Side-chain recognition between a minibinder and a bacterial DUF302 protein

An isoleucine on a strand of the target, a bacterial DUF302 domain-containing protein, lay where both helices of a 65-residue minibinder converged. Structures and changes in binding were all computed, and none was measured at the bench.

Target sequence: MAYLINDFGVNMDYGYQKVVDLSYEKVNEKIRVSLMQEGFGIITEIDVKKTFKEKLNIDYDSFQILGACNPTLAKEALDLEREVAMFLPCNVIFWKNKDGSVTISAIDAVKQISLTDNKELYKLGKKVNKSLINAIDSI

Starting binder: SSSEKMLEQWREVIAEMQEAKKRLLDRARKAGFSGPYFDVAVDFVRQEFESMDAFLKNLEEAAKQ

Modelled complex:
Amino acid sequence: MAYLINDFGVNMDYGYQKVVDLSYEKVNEKIRVSLMQEGFGIITEIDVKKTFKEKLNIDYDSFQILGACNPTLAKEALDLEREVAMFLPCNVIFWKNKDGSVTISAIDAVKQISLTDNKELYKLGKKVNKSLINAIDSI
Amino acid sequence: SSSEKMLEQWREVIAEMQEAKKRLLDRARKAGFSGPYFDVAVDFVRQEFESMDAFLKNLEEAAKQ
């Protein structure tokens, strides 16, 4: 169980992911700032640990799902195809690893909107991906 | 103003997101989904809606300055 800690994340099948040697609380602070600096407001928050305890009576490690949104890019996407609202906002998640490090992961917006088969959306997805990668890499 | 334009964009985008999720939940209920695992999905949507509403309220308050 050795996580590779570095200045840059890695692409995975449907997202971009980075492990950092920071506390969960510090990551919570930093990711919100870095997303805002990229023009992304955090419009949704889900506390997975709390929900699993309340609904399933499961003790779970700290795990947050944030919905990040740039309203200009989102409006452009909705004007092209309203149904993409089902994919919005873009999720950026983080969870505490057993060794005390934190994994941060963001959705690959291009892969997500490829489900629409609407080629006009790809340019917007690439802009989103660039911003999410920048935000994660700055932590 | 550009401030009012941005606020209106937020309102439009958030409204579309909420409507889409309401439709997905309504379809799942009509298909007979229920139980504690479905309750998790419903609670995630509830938390999202509460956050979105709070976000808009904070933006509207900030715009009055």

That residue, target Ile43, met binder Trp10 and Met17 from the first helix and Met52 and Phe55 from the second. Each candidate made one change to the parent sequence, the best design up to that point, and was judged against it.

(1) Ile14Asp replaced a first-helix residue that only grazed target Ile43. The result was a large predicted loss, and the binder could not be placed reliably. A carboxylate was probably costly so near a nonpolar surface, or it disturbed the binder's own packing.

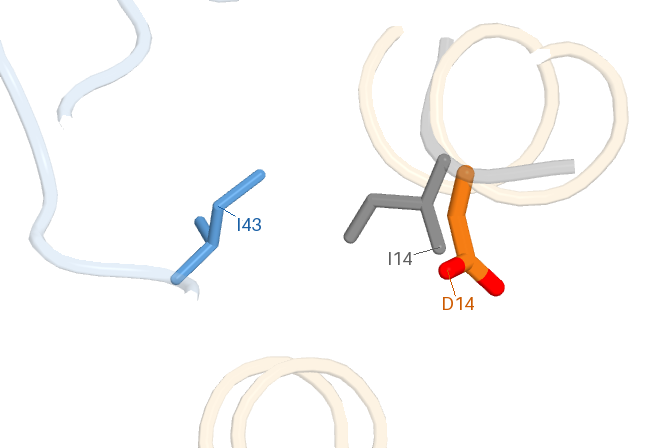
Ile14Asp is shown beside target Ile43, with the old side chain gray, the new one orange and target residues blue. Only one of the repeated predictions is pictured each time, with dashes for its possible hydrogen bonds; the text counts only contacts that most of the models share.

(2) Val13Trp enlarged a first-helix side chain that rested against Ala74, Lys75 and Leu78 on a target helix. A large predicted loss followed. No dependable complex emerged, suggesting that the indole was too big for the space.

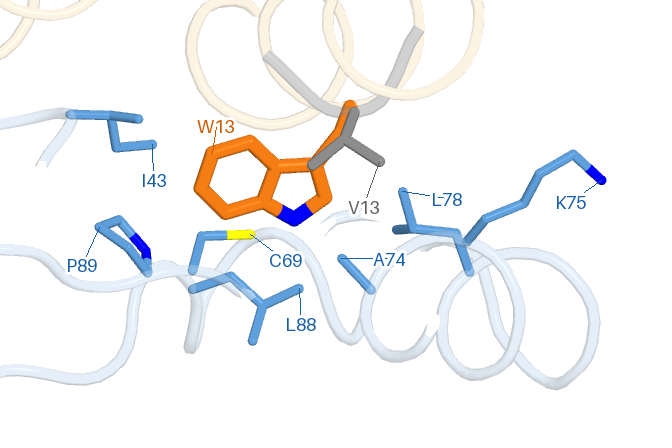
Val13Trp is shown with target residues including Ala74, Lys75 and Leu78.

(3) Ala62Lys altered a position late in the second helix that had no lasting contact with the target. It brought a predicted gain and entered the parent sequence. The lysine made no steady contact either, so the contacts did not explain the benefit.

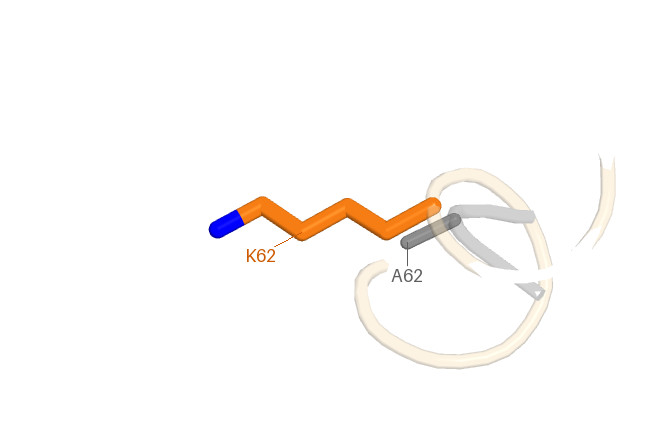
Ala62Lys is shown with no target residue near enough to draw.

(4) Glu16Trp replaced a first-helix glutamate that lay against target Leu78 and formed a salt bridge with Arg82. The predicted loss was large. Tryptophan touched both residues but could not pair charges, the likely cost, and binder Leu24 also parted from target Met86.

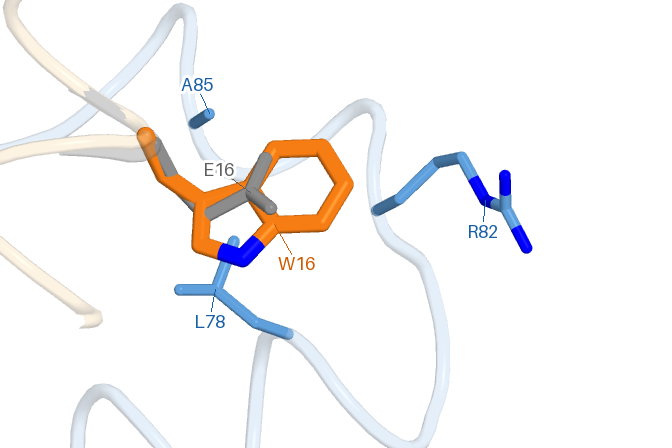
Glu16Trp is shown with target Leu78, Arg82 and Ala85.

(5) Val40Ala trimmed a second-helix side chain nestled among target Thr51, Phe52, Lys55 and Leu56. This candidate registered a predicted loss. Alanine reached only Leu56, apparently leaving the patch underfilled.

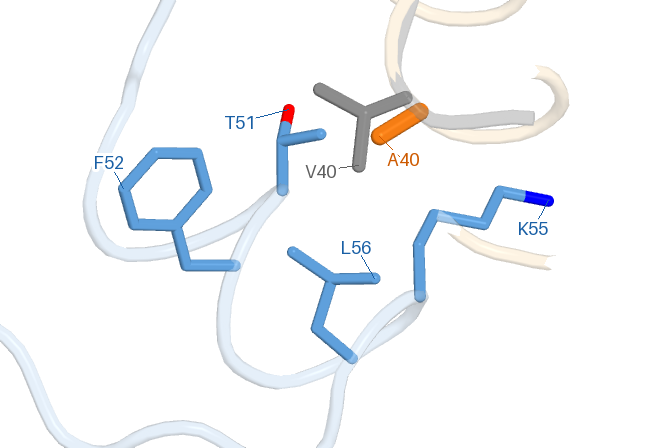
Val40Ala is shown with target Thr51, Phe52, Lys55 and Leu56.

(6) Val13Tyr put a phenol where valine met target Ala74, Lys75 and Leu78. It produced a large predicted loss, with no trustworthy binding arrangement. As with tryptophan, the ring probably demanded too much room.

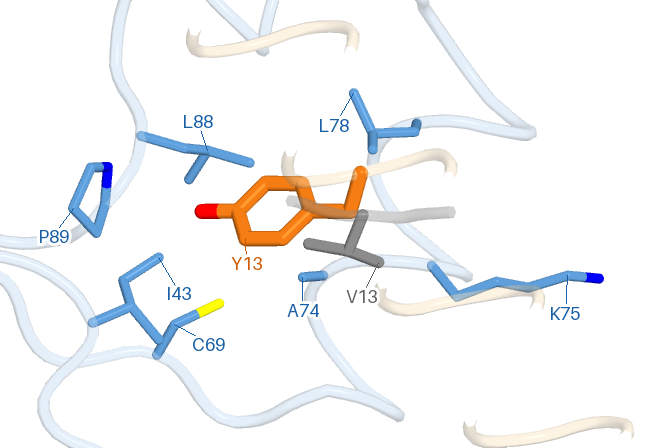
Val13Tyr is shown with target residues including Ala74, Lys75 and Leu78.

(7) Trp10Tyr exchanged the first-helix ring that covered target Gly41, Ile43, Cys69 and Pro71. A predicted gain made this the new parent sequence. Tyrosine still lay against the last three and formed hydrogen bonds to the backbone of Gly41 and Cys69, plausibly the source of the gain. Binder Glu12 also settled against target Lys75, while binder Met6 and Met17 drew away from Pro71 and Cys69, respectively.

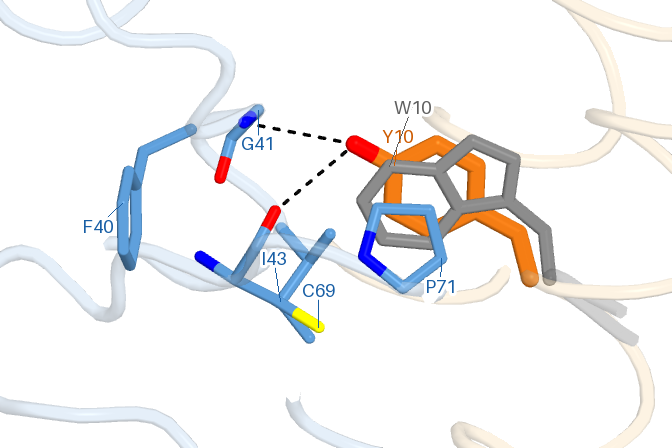
Trp10Tyr is shown with target Phe40, Gly41, Ile43, Cys69 and Pro71.

(8) Tyr10Met substituted a flexible chain for that ring and its hydrogen bonds to the target backbone. The outcome was a large predicted loss, and the binder's placement became uncertain. Since both tryptophan and tyrosine had supported a complex, a broad, rigid aromatic face seemed important here.

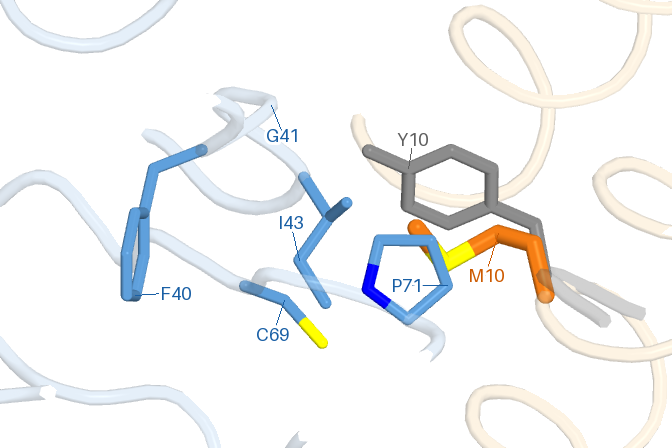
Tyr10Met is shown with target Phe40, Gly41, Ile43, Cys69 and Pro71.

(9) Ser34Thr added a methyl group in the binder's loop, at a residue with no persistent target partner. Predicted binding was essentially unchanged, and serine stayed. Threonine likewise found no partner, which probably accounted for the indifference.

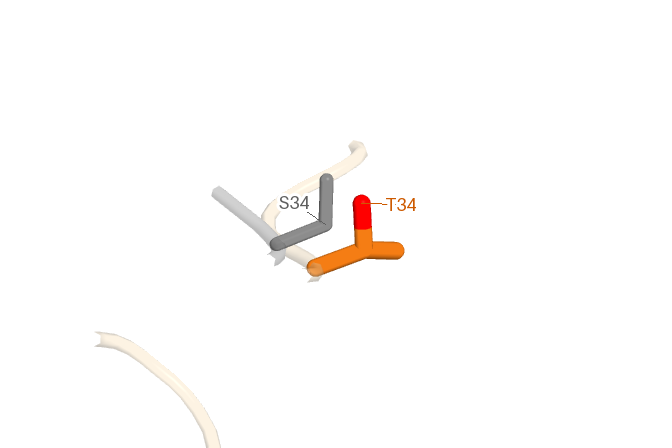
Ser34Thr is shown with no target residue near enough to draw.

(10) Gln47Tyr replaced a second-helix glutamine that leaned on target Ile46 and formed hydrogen bonds to Thr51 and the backbone of Asp47. A large predicted loss resulted. Tyrosine instead touched and hydrogen-bonded to target Lys55, and binder Val40 slipped off Thr51 and Phe52. New polar contacts from binder Asp43 and Ser51 apparently could not make up for the well-fitted amide.

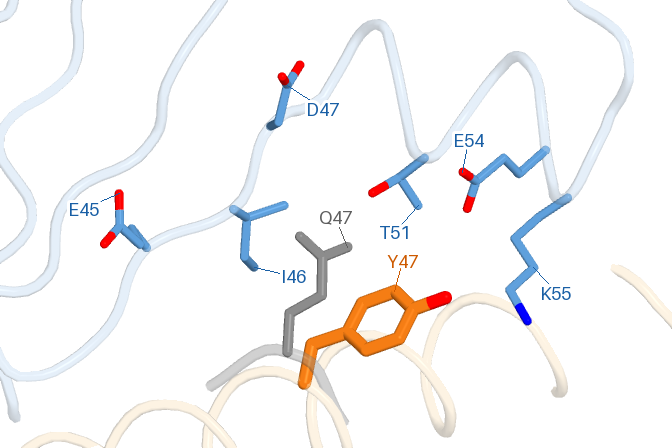
Gln47Tyr is shown with target residues including Ile46, Asp47, Thr51 and Lys55.

(11) Glu12Val removed a first-helix carboxylate that lay against target Lys75 in a salt bridge. The prediction held about level, and the change was not kept. Valine still touched the lysine, suggesting that this charge pair added little.

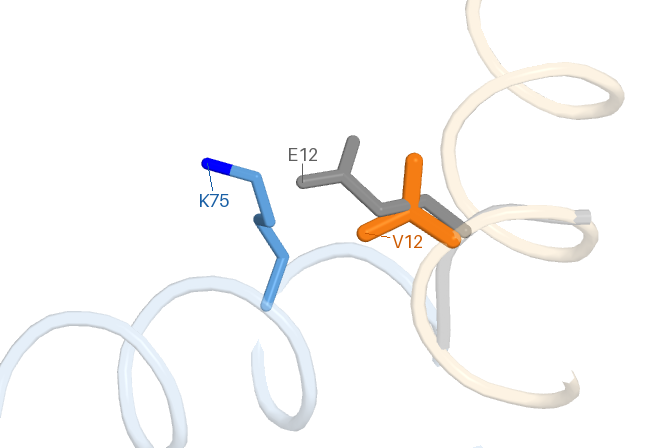
Glu12Val is shown with target Lys75.

(12) Glu16Trp, now in a parent sequence carrying Tyr10, again replaced the partner of target Leu78 and Arg82. It gave a predicted loss, though a milder one than before. The indole contacted both residues, but packing once more seemed a poor substitute for the salt bridge.

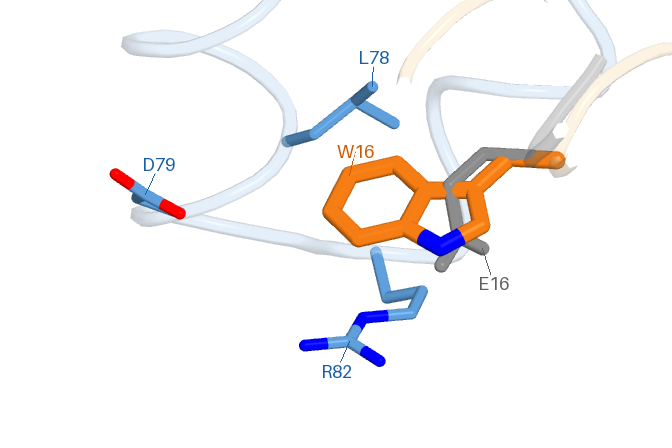
Glu16Trp is shown with target Leu78, Asp79 and Arg82.

(13) Met17Ile introduced branching where a first-helix methionine spanned target Ile43 and the loop residues Leu88 and Pro89. The candidate showed a predicted gain and became the parent sequence. Isoleucine retained only the loop contacts, and binder Glu12 no longer rested on target Lys75. Fewer contacts did not explain a gain, although a stiffer side chain may have been cheaper to hold in place.

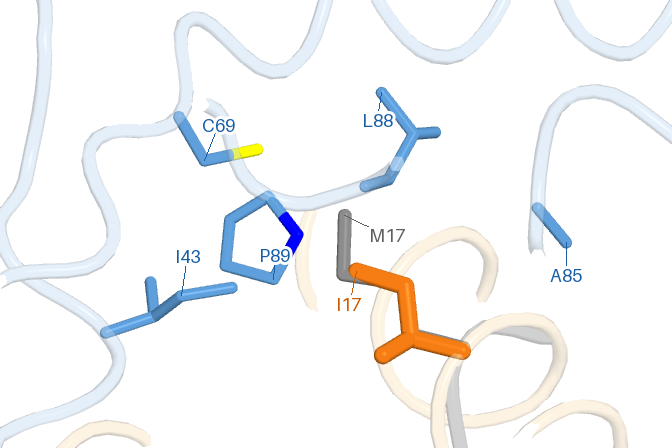
Met17Ile is shown with target Ile43, Cys69, Ala85, Leu88 and Pro89.

(14) Phe44Tyr added a hydroxyl to the second-helix ring seated on target Ile46, Val48 and Thr51. There was a predicted loss. Tyrosine kept only Ile46, binder Val40 left target Thr51 and Phe52, and binder Asp43 traded its hydrogen bond to Thr51 for a salt bridge with Lys55. The hydroxyl probably fitted this largely nonpolar patch badly and displaced its neighbours.

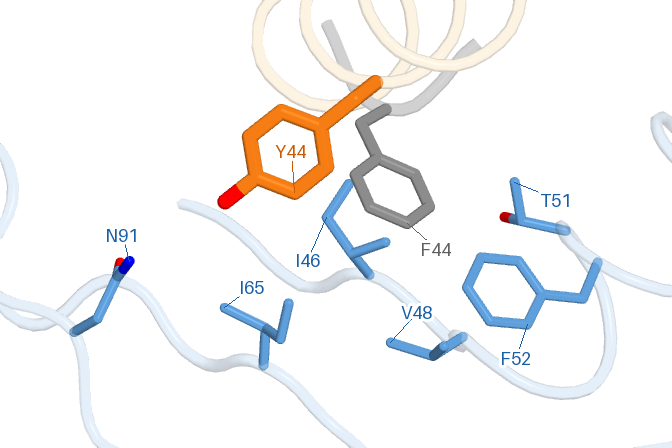
Phe44Tyr is shown with target residues including Ile46, Val48, Thr51 and Phe52.

(15) Met6Glu placed a charge early in the first helix, where methionine only brushed target Pro71. Neither gain nor loss was evident in the prediction, so methionine remained. Glutamate made equally faint contact, as might be expected at the rim of the site.

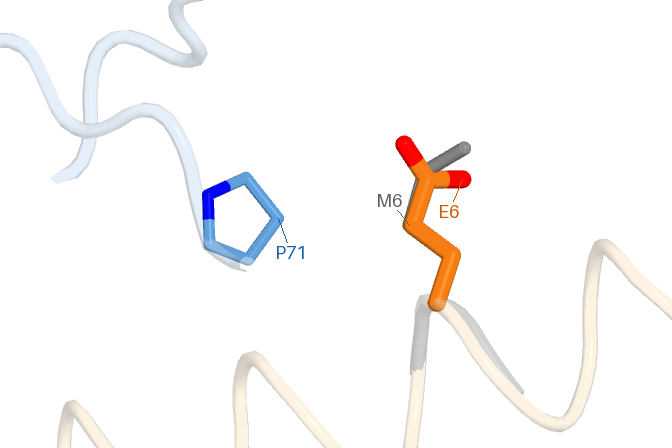
Met6Glu is shown with target Pro71.

(16) Asp43Glu lengthened a second-helix side chain that touched target Thr51 and Lys55, hydrogen-bonded to Thr51 and sat near the like charge of Glu54. The change was predicted to be about neutral and was not adopted. Glutamate preserved the packing but gave up both the hydrogen bond and the close approach to Glu54, effects that may have cancelled.

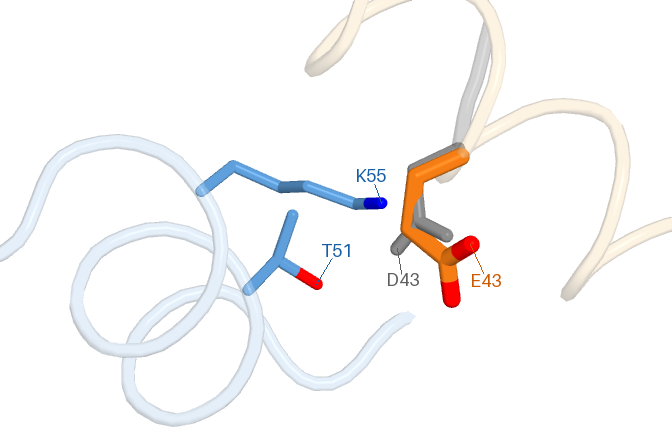
Asp43Glu is shown with target Thr51 and Lys55.

(17) Val13Met set a longer, unbranched chain in valine's place against target Ala74, Lys75 and Leu78. It incurred a large predicted loss. Methionine kept Ala74 but turned toward target Ile43 and Cys69, while binder Gln9, Tyr10 and Ile14 lost contacts with Thr72, Cys69 and Ile43, respectively. Even flexible bulk appeared to crowd this position.

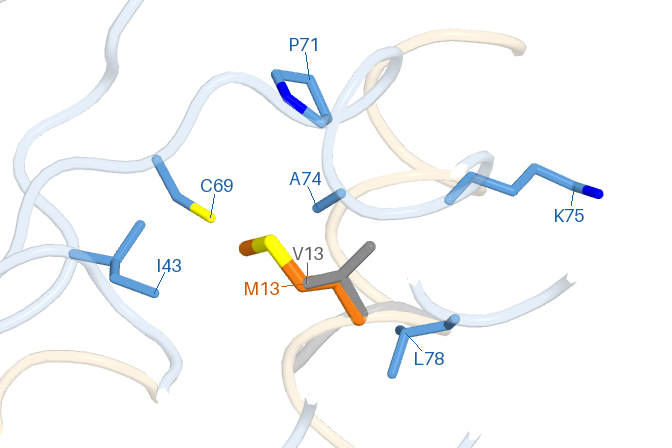
Val13Met is shown with target Ile43, Cys69, Pro71, Ala74, Lys75 and Leu78.

The best design was Trp10Tyr + Met17Ile + Ala62Lys, which had a confidently modelled interface and a large predicted gain over the start.

Final binder: SSSEKMLEQYREVIAEIQEAKKRLLDRARKAGFSGPYFDVAVDFVRQEFESMDAFLKNLEEKAKQ

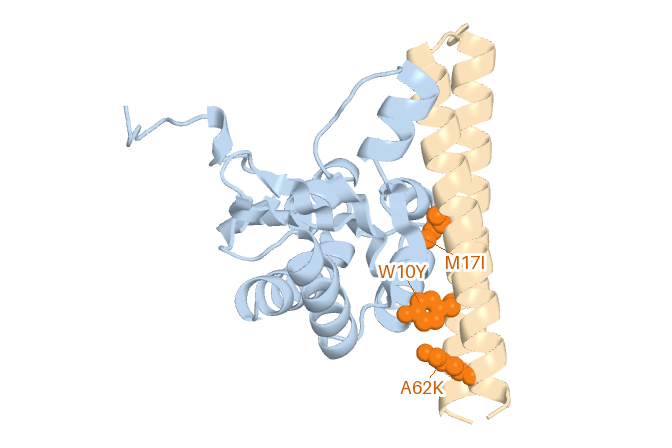
The whole final complex is shown with the target pale blue, the binder pale orange and the side chains of Trp10Tyr + Met17Ile + Ala62Lys as orange spheres.

On the binder's first helix, the predictions favored an aromatic ring at position 10, best of all a tyrosine bonding to the target backbone, along with a compact valine at 13, a glutamate at 16 facing target Arg82, and isoleucines at 14 and 17. On the second helix they favored valine at 40 and phenylalanine at 44 around target Thr51, a hydrogen-bonding glutamine at 47 and, for no evident reason, lysine at 62. Binder Met52 and Phe55 continued to cover target Ile43 but were never varied, while binder positions 6, 12, 34 and 43 each tolerated the one change tried. The predictions argued against extra bulk at 13, a negative charge at 14, a smaller side chain at 40, tyrosine at 44 or 47, and giving up either the ring at 10 or the salt bridge at 16.